The starting design is an antibody Fv, a heavy-chain and a light-chain variable domain, and modelling finds no settled way for it to sit on its target, the anti-sigma-K factor RskA from Nocardiopsis flavescens. All structures and binding effects here come from computation alone, with nothing measured.

Target sequence: MVSGALVSVNGRLAAQEARTAEVEELLAAADTNMVSAPLGDGRAAVFASYDRDAAVLVVEGLPAAPAGMVYRMWWVDGGGPRPAGVLEPSGGDRHAGVADAMGAPDQLWVSLEPEGDVSGPGGGELSIDL

Starting design: VH: QVQLQESGPGLVAPSQSLSITCTVSGFSLSNFNVNWVRQPPGKGLEWLGMILLKGGTSYNSALKSRLSISKDNSKSQVFLKMNSLHTDDTARYYCAREYLYILNYWGQGTTLTVSS VL: DIVLTQSPASLSASVGETVTITCRASGNEVYYLAWYQQKQGKSPQLLVYYVDTLADGVPSRFSGSGSGTQYSLKINSLQPDDFGSYYCQHGYNYVVTFGGGTKLEIK

A model of the two together, with the target as the first chain:
């Protein structure tokens, strides 16, 4: 019987490998456009493709999330925030993630949320104009 | 360089209203929240409320009925209004930039005295 | 809402001593615990955030720790500049709460 901890580790490894492929495909898309902006005390780069309906967010200068928390991304338009995925640590104060189901948003928000909670930003949102 | 500066009336009579302005520089009010905190003489810090990126507000539940926070992003200003002042509202009033519940930049504060 | 209870309310100590200030939370969902120093006549300054992360420029003789409902700020080898008031702070779900404060005085 595989323990819950072992299943969780294997699942995360497979997700990381698939996520790497998504990033490479998105960055290689012909219509990918880059927006660079401040994010809190750091900075962010958004590589967005309308054809793929997705973006890659790369952030530098964002402190590591506390245990049990994740940095969650949200697409923001006239209908309010909707979940766009999570950021993963990529060394030091750097984070990266793929934001899916983009549509035509006005902003991308980042907030610190309990792991697994997608009910909405809990406060402390940081924003990037798109 | 991030700066916040409060300005207010200094002295106000009981039952009147308070309006304090927080003028910010070095950051955009569309990217950070701002919190209001007061400190009565010789006492601790008391959180009053916050204003979010899109203008939503949250208030200290004990003071909510008397408080209003607003902002003007184009002027880089945040406003605190408090109605029905009591002498117990005598305090130093601060605005602070909030970054994921971290209040890492504070104004110097402005003192309000409520006295007849 | 989480209530923060600091102890002691006041503390006298000498330069060179080590002191510990505590902050007890009324509930277990304390993710965003910070500590602030306030010197007489000055605005509060951030010392520690996320329980144990030192803010930029804060000397390493300051340290934060804790989990669940119990949190501490430790100051090793007190310097003259360390005397003043200390506040813990929690934030979650659009609410911010401060502890009652601890006044650290020269003995």
């Amino acid at each position: 019987m595989v323990s819950g901890a072992l299943v969780s580790v294997n699942g995360r490894l497979a997700a990381q490998e698939a996520r790497t492929a998504e990033v490479e495909e998105l960055l290689a898309a012909a219509d990918t456009n880059m927006v660079s902006a401040p994010l809190g005390d750091g900075r962010a780069a958004v590589f967005a493709s309308y054809d793929r309906d997705a973006a890659v967010l790369v952030v530098e200068g964002l402190p590591a999330a506390p245990a049990g928390m994740v940095y969650r991304m949200w697409w923001v338009d006239g209908g309010g925030p909707r979940p766009a995925g999570v950021l993963e640590p990529s060394g030091g104060d750097r984070h990266a993630g793929v934001a899916d189901a983009m549509g035509a948003p006005d902003q991308l928000w980042v907030s610190l949320e309990p792991e697994g909670d997608v009910s909405g930003p809990g406060g402390g949102e940081l924003s990037i104009d798109l | 360089q991030v700066q916040l500066q409060e300005s207010g009336p200094g002295l106000v009579a009981p039952s009147q209203s308070l309006s304090i302005t927080c003028t910010v520089s070095g950051f955009s009010l569309s990217n950070f929240n701002v919190n209001w905190v007061r400190q009565p003489p010789g006492k601790g810090l008391e959180w009053l409320g916050m204003i979010l990126l899109k203008g939503g507000t949250s208030y200290n539940s004990a003071l909510k009925s008397r408080l209003s926070i607003s902002k003007d992003n184009s002027k880089s200003q945040v406003f605190l209004k408090m109605n029905s002042l009591h002498t117990d509202d005598t305090a130093r009033y601060y605005c602070a930039r909030e970054y994921l519940y971290i209040l890492n930049y504070w104004g110097q504060g402005t003192t309000l005295t409520v006295s007849s | 809402d989480i209530v923060l209870t600091q102890s002691p309310a006041s503390l006298s100590a000498s330069v060179g001593e080590t002191v510990t200030i505590t902050c007890r939370a009324s509930g277990n969902e304390v993710y965003y615990l910070a500590w602030y120093q306030q010197k007489q006549g000055k605005s509060p300054q951030l010392l520690v955030y996320y329980v144990d992360t030192l803010a930029d420029g804060v000397p390493s003789r300051f340290s934060g720790s804790g989990s669940g409902t119990q949190y501490s700020l430790k100051i090793n080898s007190l310097q003259p500049d360390d005397f003043g008031s200390y506040y813990c702070q929690h934030g979650y779900n659009y609410v911010v709460t401060f502890g009652g404060g601890t006044k650290l005085e020269i003995k």

Residues are numbered sequentially along each chain, without an antibody numbering scheme.

In predicted binding, is the variant with heavy-chain N31D and light-chain Y92W and Y94R an improvement or a regression over the starting design? A regression. The swaps put an acid in heavy-chain CDR1, and a larger ring and a positive charge in light-chain CDR3. Neither design has a reliable pose, so contacts cannot explain the loss.

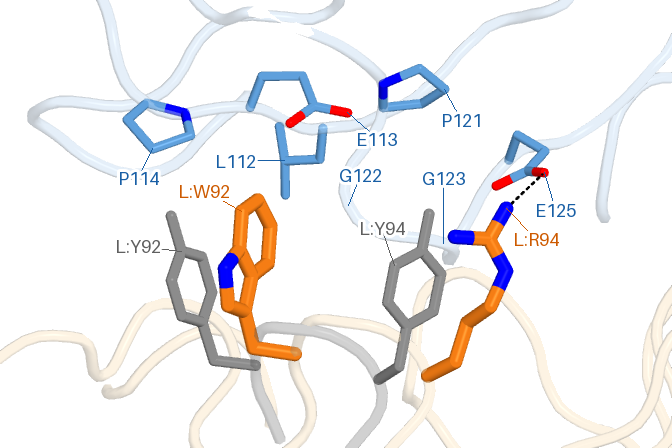
Light-chain Y92W and Y94R, with old side chains in gray, new ones in orange and target residues, including E113, G122 and E125, in blue. Each close-up shows one of several predicted models, with close polar atoms joined by dashes; the description keeps to bonds found in a majority of the models.

What is the computed impact of heavy-chain F32W and N104K on binding strength? It decreases. The CDR1 ring grows and a neutral CDR3 amide becomes a positive lysine, but the antibody's placement stays uncertain, and neither swap can be singled out.

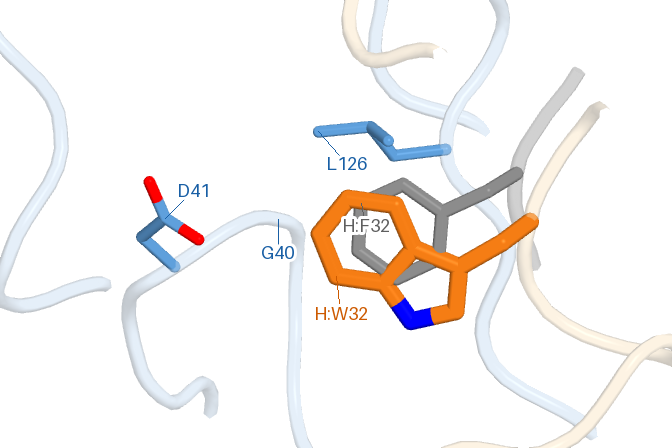
Heavy-chain F32W with target G40, D41 and L126.

Do light-chain Y31F and Y92I make this a weaker binder in the model? Yes, a weaker one. The CDR1 tyrosine loses its hydroxyl and the CDR3 tyrosine becomes a branched aliphatic residue. These greasier side chains bring no defined interface.

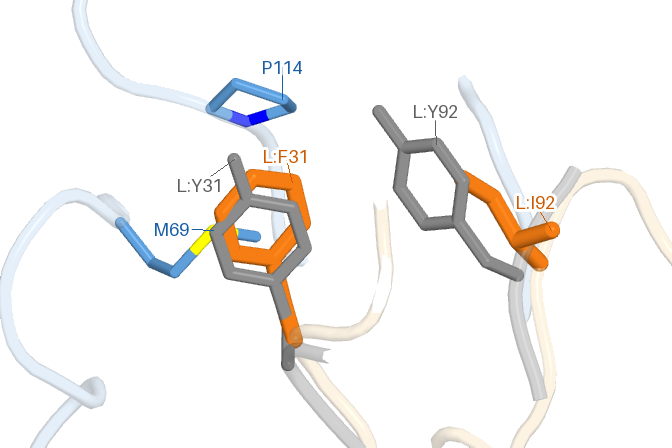
Light-chain Y31F and Y92I with target M69 and P114.

Is the variant with heavy-chain R97S and light-chain Y94N expected to bind the target worse? Yes, worse. Each CDR3 trades a large side chain for a small polar one, giving up a charge in one case and a ring in the other. The pose is too doubtful to show which matters.

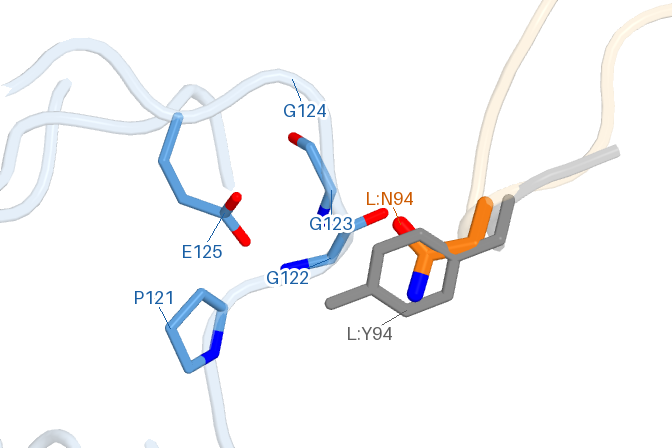
Light-chain Y94N with target residues P121 to E125.

Going by the predictions, would I regret ordering heavy-chain F32Y with light-chain Y92N? Probably; modelled binding gets worse. One ring gains a hydroxyl while the other gives way to an amide, and there are still no dependable contacts to interpret.

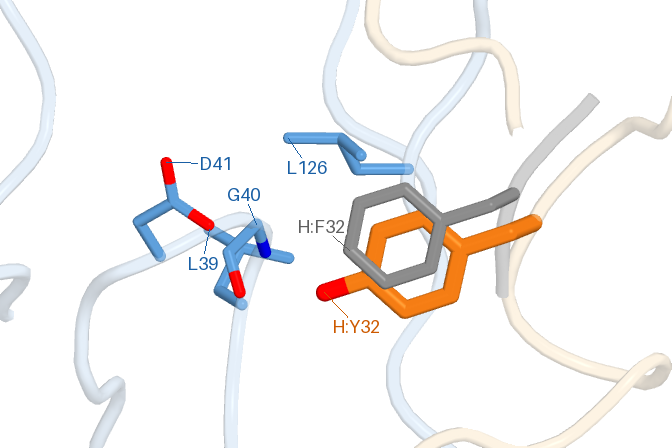
Heavy-chain F32Y with target L39, G40, D41 and L126.

Is heavy-chain R97Y with light-chain Y94R a predicted improvement or a regression? A regression. Arginine and tyrosine effectively trade places between the two CDR3 loops. Overall composition is preserved, but the antibody remains without a clear docking position.

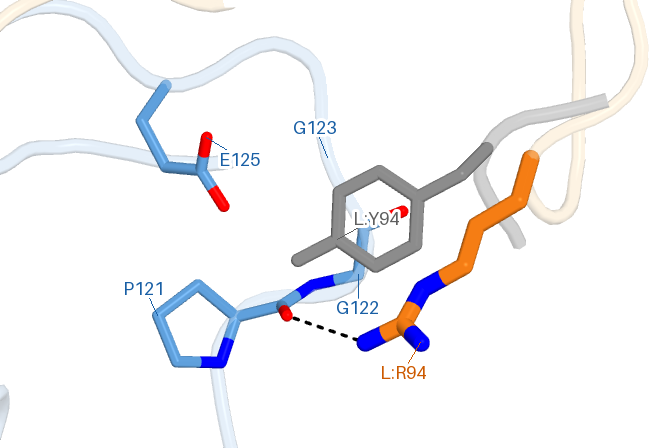
Light-chain Y94R with target P121, G122, G123 and E125.

How do light-chain N93L and Y94V affect computed binding strength? It falls. Two neighboring CDR3 side chains that can form hydrogen bonds become purely hydrophobic. That might be the cost, though no trustworthy pose is available to check it.

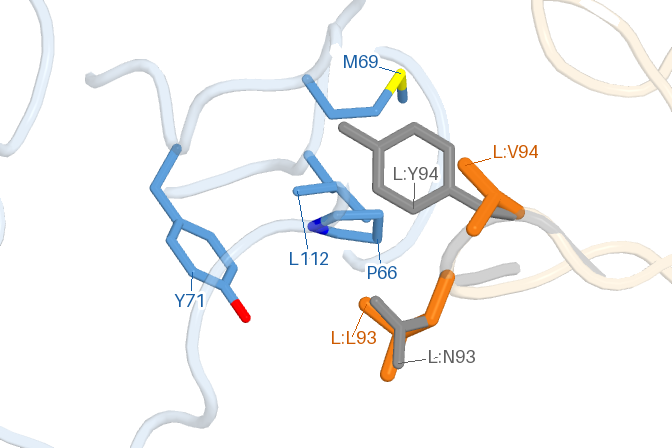
Light-chain N93L and Y94V, with the old binder laid onto the new pose, and target P66, M69, Y71 and L112.

Might heavy-chain N31Q with light-chain Y31H weaken predicted binding? It comes out no weaker, just about equivalent. In the two CDR1 loops, an amide lengthens by one carbon and a tyrosine becomes a smaller, more polar ring. The pose is still unresolved, and the starting design remains the best design so far.

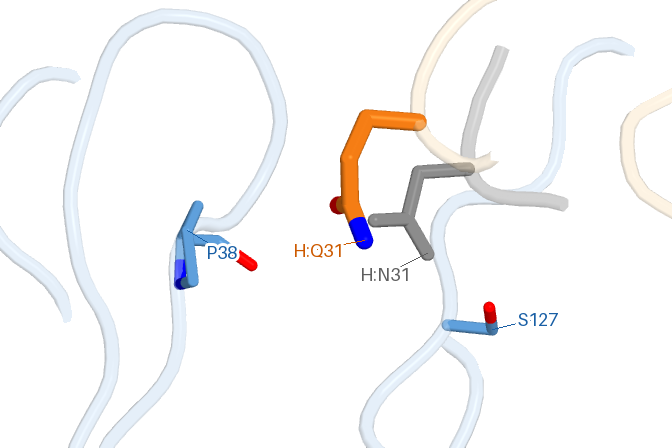
Heavy-chain N31Q with target P38 and S127.

Is the variant with heavy-chain N31T and L53N and light-chain Y94T expected to bind worse? Yes. Heavy-chain CDR1, heavy-chain CDR2 and light-chain CDR3 each receive a small polar residue, at the expense of hydrophobic surface in the latter two. With no firm placement, the cause stays open.

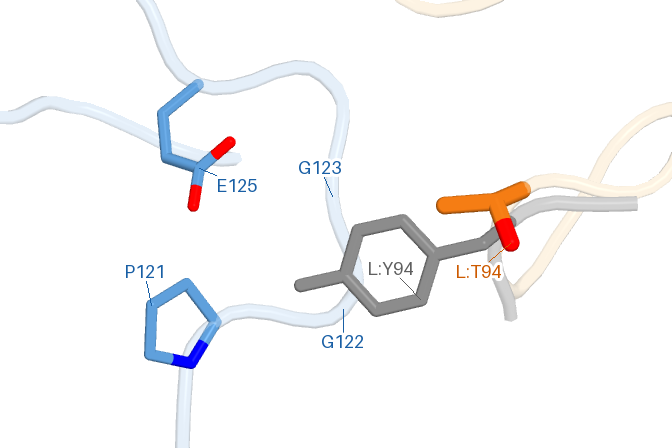
Light-chain Y94T with target P121, G122, G123 and E125.

Is heavy-chain N31Q with light-chain Y32H an order the model says I would regret? No, predicted binding improves greatly. The antibody now takes up a defined pose, in which light-chain H32 rests against target L112 and heavy-chain Q31 just grazes target P38, L126 and S127.

Histidine keeps a flat face for packing against leucine while taking less room than tyrosine, which may let the loops settle. Since N31Q gave no gain alongside light-chain Y31H, Y32H is the likelier contributor, but neither swap is tested alone. Both carry forward in the best design so far.

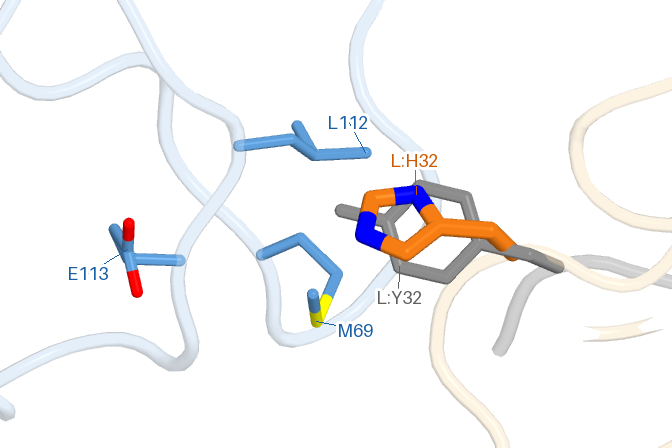
Light-chain Y32H with target M69, L112 and E113.

In modelled binding, is heavy-chain Y101R with light-chain G91Q an improvement or a regression over the best design so far? An improvement. In heavy-chain CDR3, Y101 lay along target G122, G123 and G124 and hydrogen-bonded to the G122 backbone. R101 keeps that bond and the packing on G123, and adds a hydrogen bond to the target's L112 backbone and a salt bridge with its E113. Arginine's long, positive side chain, rich in hydrogen-bond donors, plausibly suits a spot where an acid lies near exposed backbone.

Light-chain Q91 brushes the same three glycines, where G91 made no lasting contact. Heavy-chain L100 also gains packing on target L62 and P63, and light-chain H32 on target M69. The credit cannot be divided, and both swaps are kept.

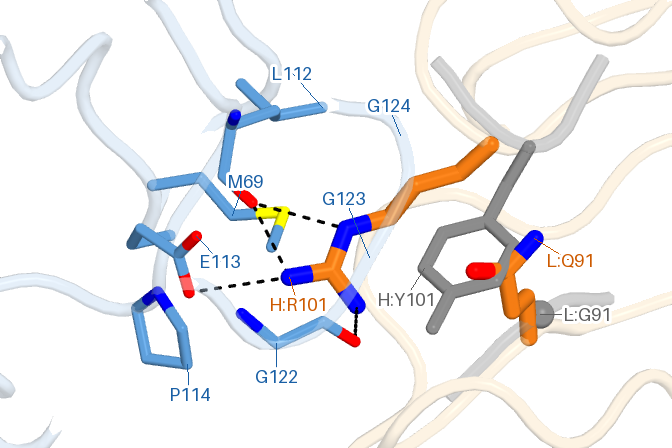
Heavy-chain Y101R and light-chain G91Q with target M69, L112, E113 and G122 to G124.

What do heavy-chain N33D, K54R and G56K do to predicted binding strength? They increase it. In CDR2, K54 packed against target W109; R54 does so too and adds a salt bridge with target E125. A flat, charged guanidinium group is well suited to serving both a ring and an acid, so this is a likely source of the gain, though it is not isolated.

D33 only skims target G124, where N33 skimmed both G124 and E125, and position 56 makes no persistent contact before or after. Heavy-chain R101 gains a hydrogen bond to the target's G123 backbone. Against that, heavy-chain L53 loses its packing on target E125, E98 its hydrogen bond to the target's G124 backbone, and L100 its packing on target L62. All three swaps join the best design so far.

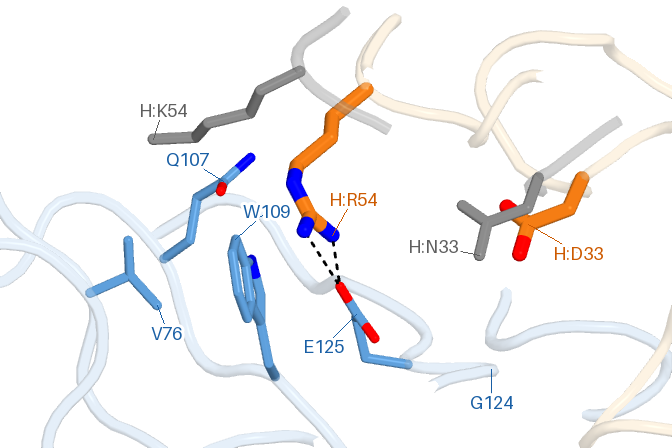
Heavy-chain K54R and N33D with target Q107, W109, G124 and E125.

Would heavy-chain F32Y and Y99M with light-chain Y94S make a weaker binder, as computed? Yes, much weaker. Heavy-chain Y99 packed on target G40, D41 and L126 and hydrogen-bonded to the G61 backbone, whereas methionine, with no ring or hydroxyl, keeps only G40. Light-chain Y94 covered target G122, G123 and E125 and hydrogen-bonded to E125 and the P121 backbone. Serine loses all that, keeping the backbone-to-backbone bond with G122 and adding a bond to the G123 backbone.

Heavy-chain Y32 gains a hydrogen bond to the target's G40 backbone and trades packing on D41 for L126. Meanwhile the salt bridge from heavy-chain R54 to target E125 breaks, and heavy-chain D33 sits close to that like-charged glutamate. A few new hydrogen bonds apparently cannot make up for the lost packing and charge pairing.

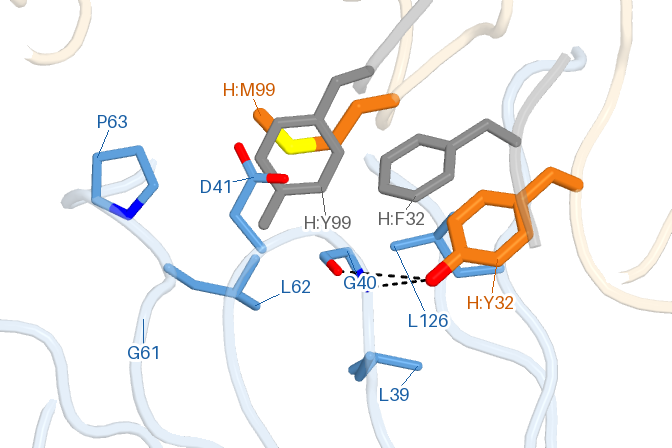
Heavy-chain Y99M and F32Y with target G40, D41, G61, P63 and L126.

Is the variant with heavy-chain R97S and L100V predicted to bind the target worse? Yes, worse. In CDR3, R97 formed a salt bridge with target D41, while the short, uncharged serine holds no contact. V100 packs on the same hydrophobic target residues as L100, namely P63, Y71 and L126. Light-chain H32 picks up target L112, and light-chain Y31 loses target G68. The missing salt bridge is the most evident explanation, although valine may also fill its site less well.

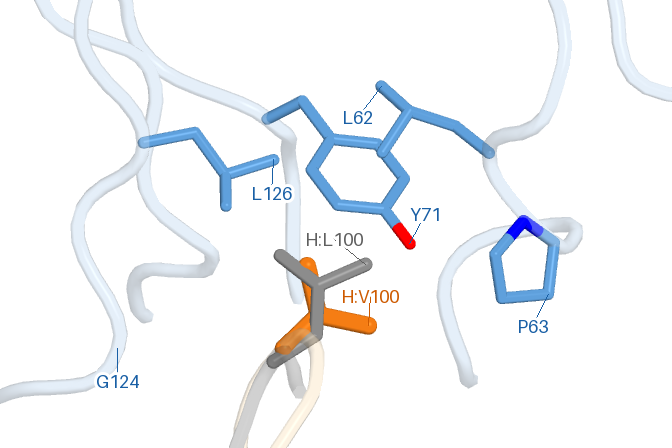
Heavy-chain L100V with target L62, P63, Y71, G124 and L126.

On the model's evidence, would I regret ordering heavy-chain F32Q with light-chain Y31I and Y94K? Probably; predicted binding gets far worse. Heavy-chain F32 packed on target G40 and D41, but glutamine makes only glancing contact with G40 and L126. Light-chain Y31 lay across target A67, G68 and M69, and isoleucine has no stable contact at all.

Light-chain K94 keeps the backbone bond to target G122 and packs on G122 and G123, but loses the hydrogen bonds to P121 and E125 and forms no salt bridge despite its charge. Heavy-chain R54 also loses its bridge to target E125. Glycine-rich loops expose backbone that flat rings cover well, so removing three rings at once plausibly explains the size of the drop.

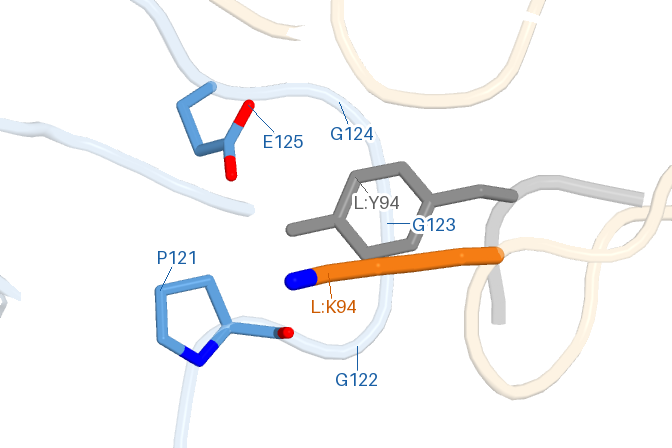
Light-chain Y94K with target residues P121 to E125.

Is heavy-chain N104L with light-chain Y92F a computed improvement or a regression over the best design so far? A regression. Heavy-chain N104 lightly touched target D41, and leucine loses that contact. Light-chain position 92 grazes target G122 as either tyrosine or phenylalanine. Both CDR3 swaps remove polar groups, but such small contact changes do not really explain the result.

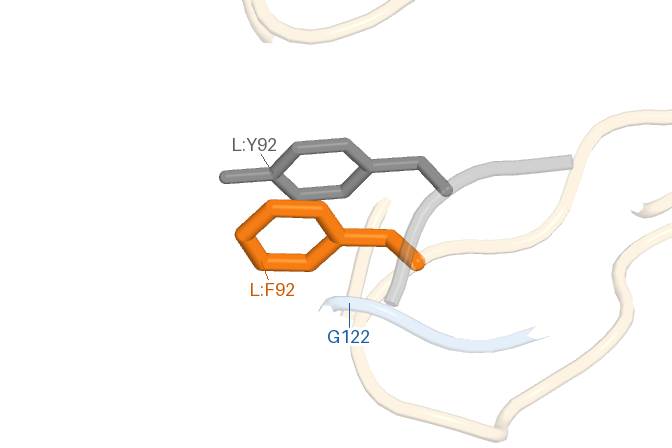
Light-chain Y92F with target G122.

The best design overall carries heavy-chain N31Q, N33D, K54R, G56K and Y101R, and light-chain Y32H and G91Q. It is predicted to bind far better than the starting design, with a confidently modelled interface.

Final design: VH: QVQLQESGPGLVAPSQSLSITCTVSGFSLSQFDVNWVRQPPGKGLEWLGMILLRGKTSYNSALKSRLSISKDNSKSQVFLKMNSLHTDDTARYYCAREYLRILNYWGQGTTLTVSS VL: DIVLTQSPASLSASVGETVTITCRASGNEVYHLAWYQQKQGKSPQLLVYYVDTLADGVPSRFSGSGSGTQYSLKINSLQPDDFGSYYCQHQYNYVVTFGGGTKLEIK

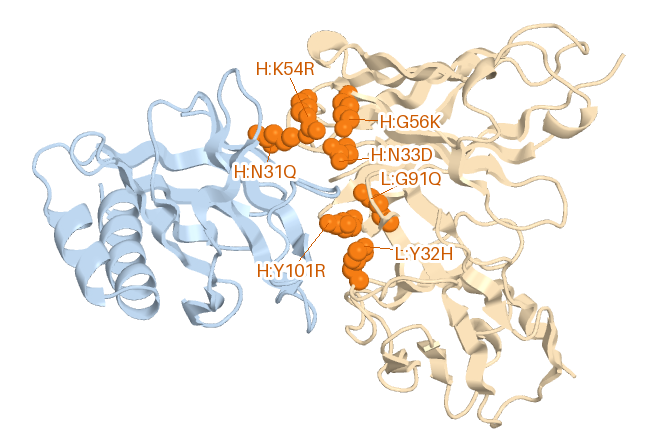
The whole final complex, with the target in pale blue, the binder in pale orange and the side chains that differ from the start as orange spheres.

For this target, the predictions favor an arginine facing each of three acids: heavy-chain R97 at target D41, R101 at target E113 and R54 at target E125, the last also lying against W109. They favor aromatic rings over the glycine-rich loops, with heavy-chain F32 and Y99 on target G40 and D41, light-chain Y31 on target A67 to M69, and light-chain Y94 on target G122, G123 and E125. The hydroxyls of Y99 and Y94 offer hydrogen bonds to exposed target backbone.

The hydrophobic patches are met by heavy-chain L100 on target P63, Y71 and L126, light-chain Y50 on target P63, P66 and L112, and the compact light-chain H32 on target M69. At the edges, heavy-chain Q31 rests on target P38, and light-chain N93 pairs backbone to backbone with target G122.

The predictions argue against giving up the ring at light-chain Y94, replacing heavy-chain F32 or R97, stripping the ring from heavy-chain Y99, or changing light-chain Y92 despite its slight contact. Every variant that does so is computed to bind worse, but each carries more than one swap, so these cautions are inferences about the individual positions.